Side-chain swaps in a minibinder against a TIGR02265 family protein

The target was a bacterial protein of the TIGR02265 family, or possibly one domain of it. Its site was a largely helical surface, rich in aromatic and aliphatic side chains.

Target sequence: MNVKGTALAVLPIFIESKFGKEGLNKWLESLNTEAVALYQEANTIKLNQWYPLKESYLEPTAALCELFYDNDPKGAWEVGRFSADYALKGVYKAFVKMTSVSFFIKRASLLMTTYYQPSTMELKSSTYSQAVLHMTEFPEAHHLIESRIGGWIQRSLEIHGCKEVAVETTKSLADDDPHTEFILSWK

The starting minibinder, 65 residues long: DDEEMADAVLDVFLQHGFTIDESTGRRIVDLYSMFRSSSNPSDKRKYKRALKKLIKRVKEEAKKQ

In silico complex, binder last:
Amino acid sequence: MNVKGTALAVLPIFIESKFGKEGLNKWLESLNTEAVALYQEANTIKLNQWYPLKESYLEPTAALCELFYDNDPKGAWEVGRFSADYALKGVYKAFVKMTSVSFFIKRASLLMTTYYQPSTMELKSSTYSQAVLHMTEFPEAHHLIESRIGGWIQRSLEIHGCKEVAVETTKSLADDDPHTEFILSWK
Amino acid sequence: DDEEMADAVLDVFLQHGFTIDESTGRRIVDLYSMFRSSSNPSDKRKYKRALKKLIKRVKEEAKKQ
């Protein structure tokens, strides 16, 4: 399956932001030949192009978790949070704040297909303080990818003004469940 | 109506947000804000048309990249 170039481009920005130029160089040195070719020079990644998910995205994410997070999927969660901040800053953040939480959650499928192909995310239920999302199609599901999605969701709700946001993964396609279940709660 | 325009703005920022320059992005948000806050139907239609035209231009220019 494929991932959008915009999701790739954020990785070196995140690493340099958190771990400096030295950290970025260490991460680049840890990548295999195909990934290094993609990330080594600015503007190699075309933002509107689709790239193979495993080699271009999953493996480089696993490498950053190994180097900087002791192999904890929290590293992918932090990338997800940073990606939401990076995507939703400036005038885009101003627009998002003019919309409701309900408006945003109802577009979960649009958000998924913007970054991952093929993919399907369904809103199963929502209240004023909770929502249940099901990822029903994601052929190359992996816990690191689910962690990054969780972090993105958490931060996007915080940007809307939600407090004490929790995103729990209670079922996972990567564990051979029939779908991944994200349970969202906030105050 | 209002939700249709919110969807159009969301879509253009999701697809092209990394390539939209700051001044163009500000114009999109300002037009959307004016559209939302207008109580006069004539003004609301005017801002909707301007916003749709700007979004269309942004999408067309992104295709040339």
């Amino acid at each position: 399956m494929n991932v959008k170039g915009t999701a790739l481009a954020v990785l070196p920005i995140f690493i340099e932001s958190k771990f400096g130029k030295e950290g970025l160089n260490k991460w680049l040195e840890s990548l295999n030949t195909e990934a290094v070719a993609l990330y080594q020079e600015a503007n190699t990644i075309k933002l509107n192009q689709w790239y193979p998910l495993k080699e271009s995205y999953l493996e480089p994410t696993a490498a950053l978790c190994e180097l900087f997070y002791d192999n904890d999927p929290k590293g992918a969660w932090e990338v997800g949070r940073f990606s939401a901040d990076y995507a939703l800053k400036g005038v885009y953040k101003a627009f998002v704040k003019m919309t409701s939480v309900s408006f945003f959650i109802k577009r979960a499928s649009l958000l998924m297909t913007t970054y991952y192909q093929p993919s399907t995310m369904e809103l199963k239920s929502s209240t004023y303080s909770q929502a249940v999302l099901h990822m029903t199609e994601f052929p190359e599901a992996h816990h690191l990818i689910e962690s990054r999605i969780g972090g993105w969701i958490q931060r996007s709700l915080e940007i809307h003004g939600c407090k004490e946001v929790a995103v729990e993964t209670t079922k996972s396609l990567a564990d051979d469940d029939p779908h991944t279940e994200f349970i969202l709660s906030w105050k | 109506d209002d939700e249709e325009m919110a969807d159009a703005v969301l879509d253009v920022f999701l697809q092209h947000g990394f390539t939209i320059d700051e001044s163009t992005g500000r114009r999109i948000v300002d037009l959307y804000s004016m559209f939302r806050s207008s109580s006069n139907p004539s003004d609301k239609r005017k801002y909707k048309r301007a916003l749709k035209k700007l979004i269309k231009r942004v999408k067309e220019e992104a295709k040339k990249q």

All structures and binding effects described here came from computation, and none was measured.

The first variant carried L10V in the binder's first helix, where Leu10 lay against the target's Phe95, Phe103, Arg107 and Leu110. The swap was computed to be unfavorable. Valine kept the other partners but lost Arg107, suggesting that it was too short to fill the space.

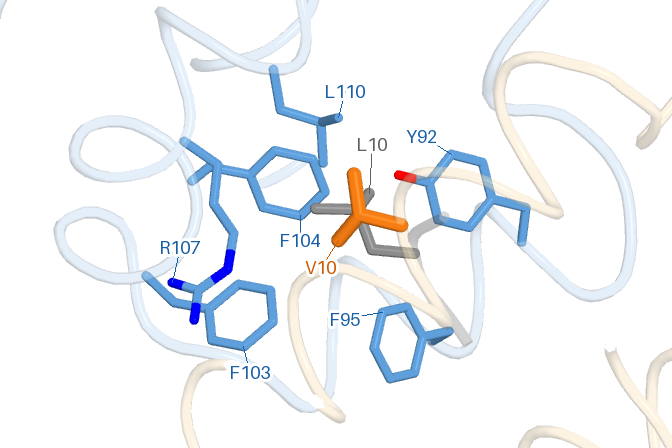
L10V, with the old side chain in gray, the new one in orange and target residues, including Phe95, Phe103, Arg107 and Leu110, in blue. Dashes in these pictures mark polar contacts in a single prediction; the discussion ignores those that don't recur across predictions.

T19L changed a binder loop threonine that only grazed the target's Leu47. This was computed to be neutral, and the starting design stayed. Leucine found no steady partner, so its extra hydrophobic surface probably went unused.

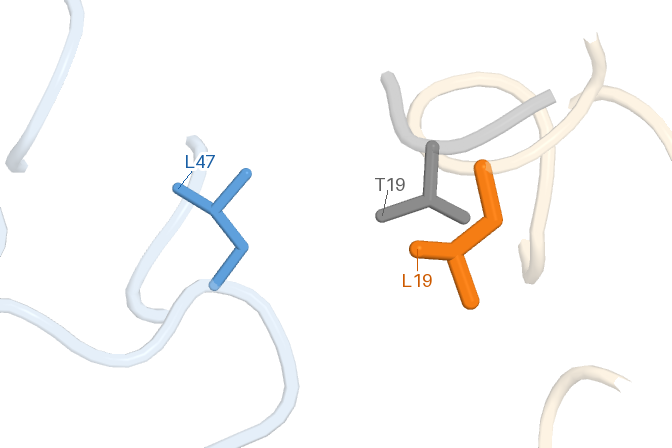
T19L beside target Leu47.

In the binder's second helix, Y32S replaced a tyrosine resting on the target's Phe95 and Met98. The computed effect was unfavorable. Serine scarcely reached Phe95 and left Met98, and the binder's Glu3 and Gln15 lost polar contacts. The large ring had probably helped cover this nonpolar patch.

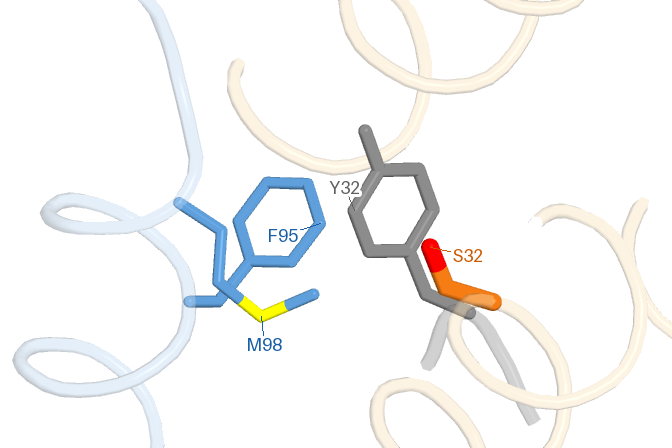
Y32S with target Phe95 and Met98.

L10K put lysine in place of the binder leucine that touched the target's Phe95, Phe103, Arg107 and Leu110. It was computed to be strongly unfavorable. The binder could not be placed reliably, leaving no contacts to interpret, though burying a positive charge among nonpolar groups and beside an arginine would plausibly be costly.

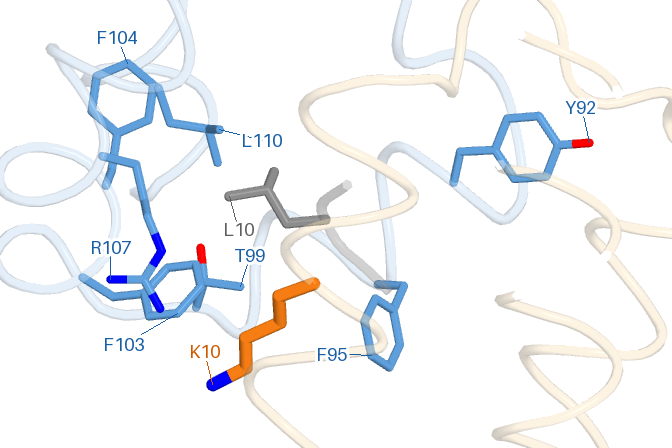
L10K with target residues including Phe95, Phe103 and Arg107.

His16, in the binder's first helix, only brushed the target's Asn48. Its swap, H16T, was computed to be favorable, and this variant became the best design so far. Threonine touched Asn48 just as lightly, but the binder's Phe18 moved from the target's Thr6 and Tyr86 to Leu88 and Tyr92, adding a backbone hydrogen bond to Tyr92. The benefit may have come from this resettled loop, despite a lost hydrogen bond between binder Gln15 and target Thr114.

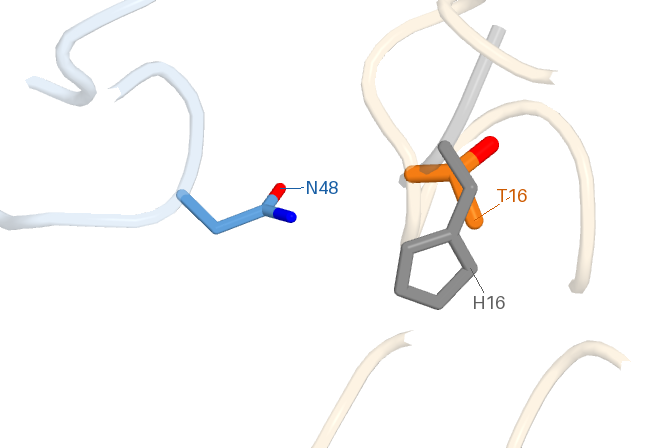
H16T beside target Asn48.

With Thr16 carried forward, R26Q altered an arginine of the binder's second helix that leaned on the target's Val91. The computation showed little difference, so arginine stayed. Glutamine met Val91 too, implying that this contact did not need a charge.

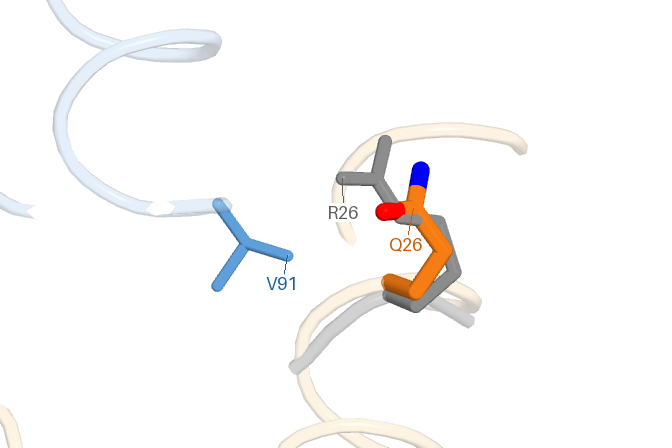
R26Q next to target Val91.

L10F placed a ring where the binder's Leu10 now contacted the target's Phe95, Phe103 and Arg107. This variant was computed to be unfavorable. Phenylalanine traded Phe103 for Phe104, while binder Leu14 lost target Leu110 and binder Arg26 lost target Val91. Alongside valine and lysine, it suggested a space suited to a nonpolar side chain of leucine's size and shape.

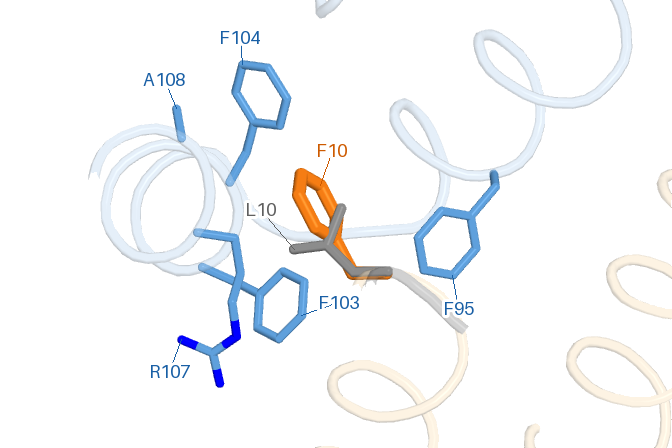
L10F among target Phe95, Phe103, Phe104, Arg107 and Ala108.

The binder's Val29, in the second helix, sat against the target's Val91 before the swap V29R. The result was computed to be strongly unfavorable. Arginine kept Val91 and reached target Met98, but the binder's Arg26 lost its hold on Val91. A long, charged side chain probably suited this hydrophobic surface poorly, despite the added contact.

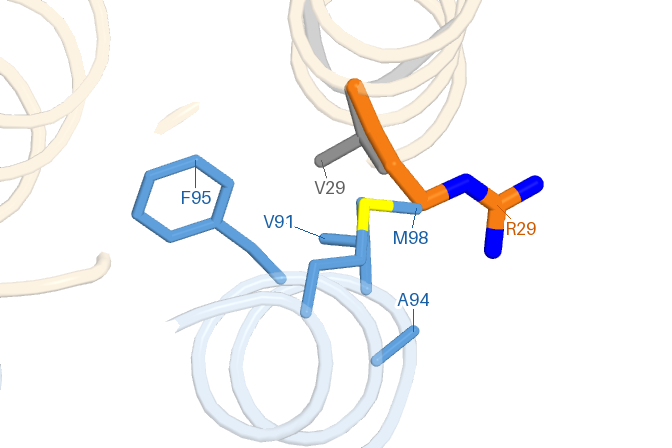
V29R with target Val91, Ala94, Phe95 and Met98.

L14F enlarged a leucine of the binder's first helix that touched the target's Leu110 and Leu111. Computed to be favorable, it joined H16T in the best design so far. Phenylalanine nestled against the target's Ala108, Leu111, Tyr115 and Trp152 and made a backbone hydrogen bond to Tyr115. Elsewhere, binder Asp7 and Leu10 gained packing against target Arg107 and Leu111, respectively, and binder Ala62 formed a backbone hydrogen bond to target Asn48. The ring seemed to reach a partly aromatic pocket that leucine had left unfilled.

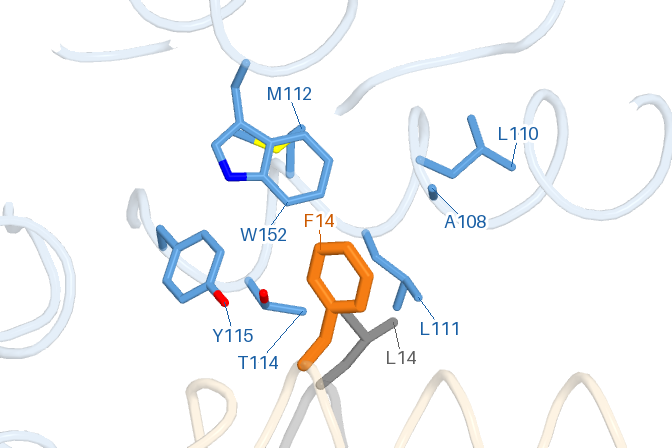
L14F with target residues including Ala108, Leu111, Tyr115 and Trp152.

Arg36, in the binder's second helix, lay against the target's Met98 and hydrogen-bonded to its backbone. R36K was computed to be about neutral and was not kept. Lysine preserved the hydrogen bond without the packing, which therefore appeared to matter little.

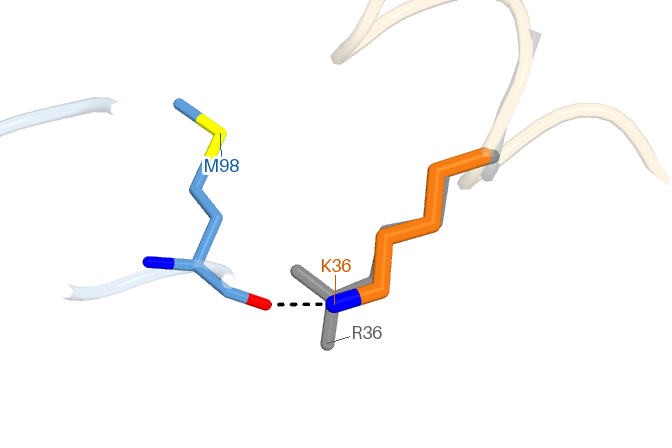
R36K beside target Met98.

One variant combined F13W and V29T. The binder's Phe13, in the first helix, had touched the target's Tyr92 and Phe95, while its Val29 had touched Val91 and Phe95. Together the swaps were computed to be strongly unfavorable. Tryptophan kept the same partners, and threonine stayed on Phe95 while hydrogen-bonding to the Val91 backbone, but binder Thr19 lost a backbone hydrogen bond to Tyr92. Extra bulk at position 13 or polarity at 29 could have been responsible, and their effects could not be separated.

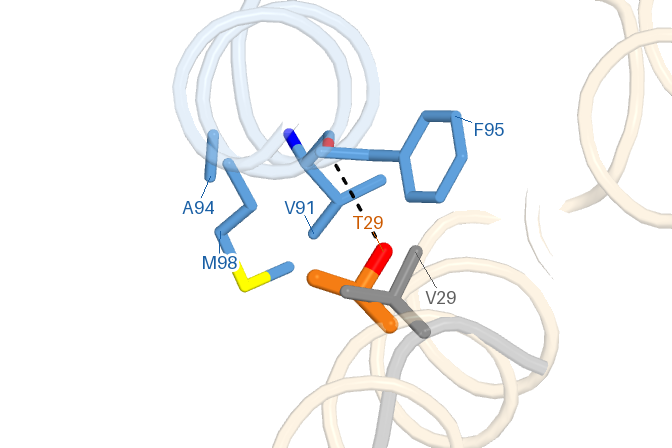
V29T with target Val91, Ala94, Phe95 and Met98.

F14I exchanged the binder ring that contacted the target's Ala108, Leu111, Tyr115 and Trp152 for a branched aliphatic chain. The computed outcome was strongly unfavorable. Isoleucine reached only the target's Leu111 and Thr114, and the contacts gained earlier by binder Leu10 and Ala62 disappeared. Hydrophobicity without the ring's reach and shape was apparently not enough.

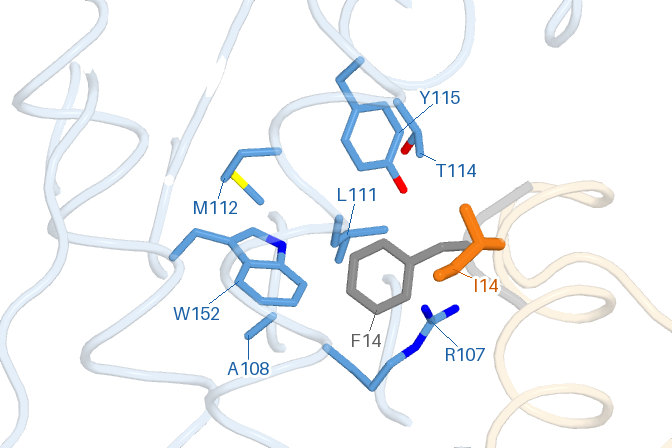
F14I with target residues including Leu111, Thr114, Tyr115 and Trp152.

F14Y added a hydroxyl to that same binder ring, set among the target's Ala108, Leu111, Tyr115 and Trp152. This swap was computed to be strongly unfavorable as well. Tyrosine lay instead against the target's Arg107, Leu110 and Leu111, and binder Leu10 lost Leu111. The pocket may have offered the hydroxyl neither room nor a hydrogen-bonding partner.

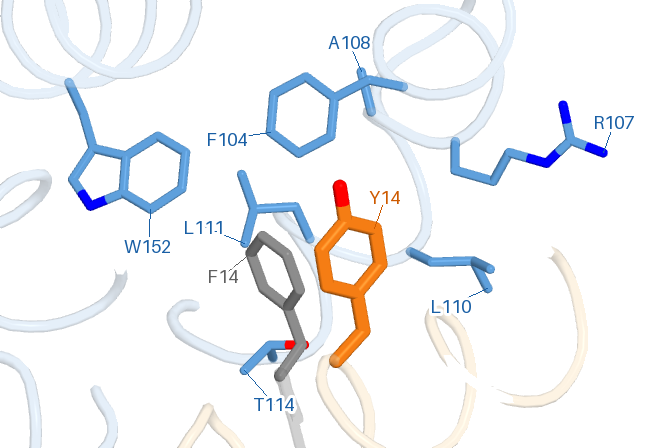
F14Y with target residues including Arg107, Leu110, Leu111 and Trp152.

S33T added a methyl group to a serine of the binder's second helix that touched the target's Met98. The prediction was essentially unchanged, and serine remained. Threonine only skimmed Met98, hinting that this contact contributed little.

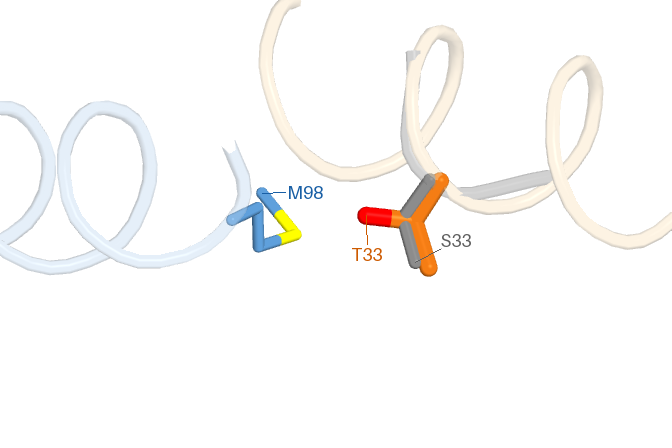
S33T near target Met98.

D7E and Q15A came together in the binder's first helix. Asp7 had rested on the target's Phe103 and Arg107, forming a salt bridge with the latter, and Gln15 had made a backbone hydrogen bond to the target's Lys4. The pair was computed to be favorable, and both swaps were kept. Glutamate retained aspartate's contacts, alanine hardly met Lys4, and binder Val29 gained target Met98. Glutamate's longer reach or the helix-forming tendency of both new residues may have helped, but the contacts gave no clear explanation, and neither swap could be credited alone.

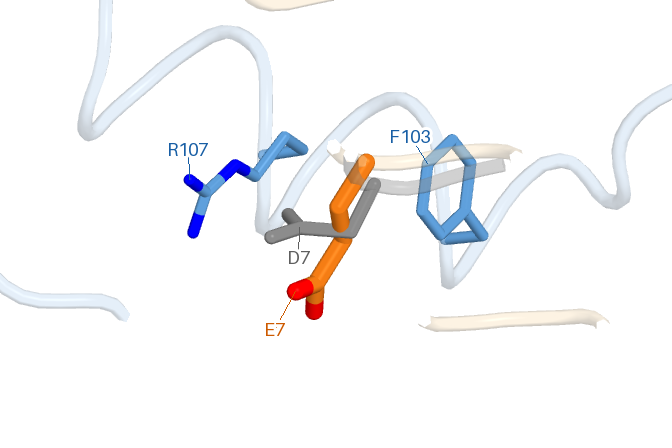
D7E with target Phe103 and Arg107.

The best design overall carried D7E, L14F, Q15A and H16T. Its predicted binding was far more favorable than that of the start, and its interface was modelled with confidence.

Final sequence: DDEEMAEAVLDVFFATGFTIDESTGRRIVDLYSMFRSSSNPSDKRKYKRALKKLIKRVKEEAKKQ

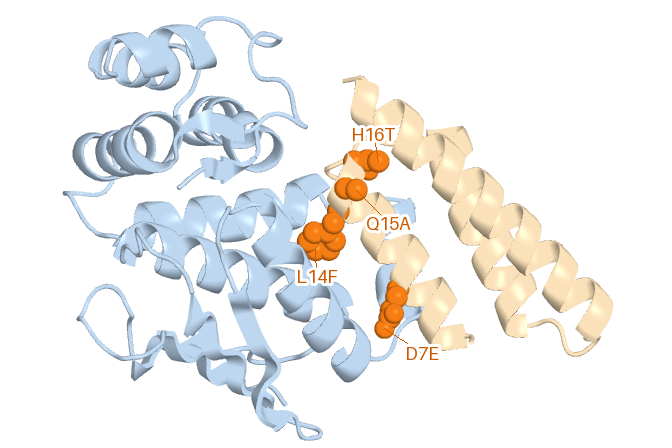
The whole final complex, with the target in pale blue, the binder in pale orange and the side chains that differ from the start as orange spheres.

Against this target, the predictions favored a closely fitted hydrophobic face on the binder's first helix. That meant leucine at position 10 against the target's Phe95, Phe103, Arg107 and Leu111, and phenylalanine at 14 against Ala108, Leu111, Tyr115 and Trp152. On the second helix, they favored keeping tyrosine at 32 over target Phe95 and Met98, and a small nonpolar valine at 29 beside target Val91. The best model also had binder Phe13 on target Tyr92 and Phe95, acidic residues at 7 and 11 paired with target Arg107, and a binder loop at 18 to 20 making backbone hydrogen bonds to target Tyr92. Threonine was favored at 16, as was alanine at 15 together with glutamate at 7, while binder positions 19, 26, 33 and 36 tolerated the swaps tried. The predictions disfavored positive charge at 10 or 29, a smaller or bulkier residue at 10, isoleucine or tyrosine at 14, serine at 32, and tryptophan at 13 combined with threonine at 29.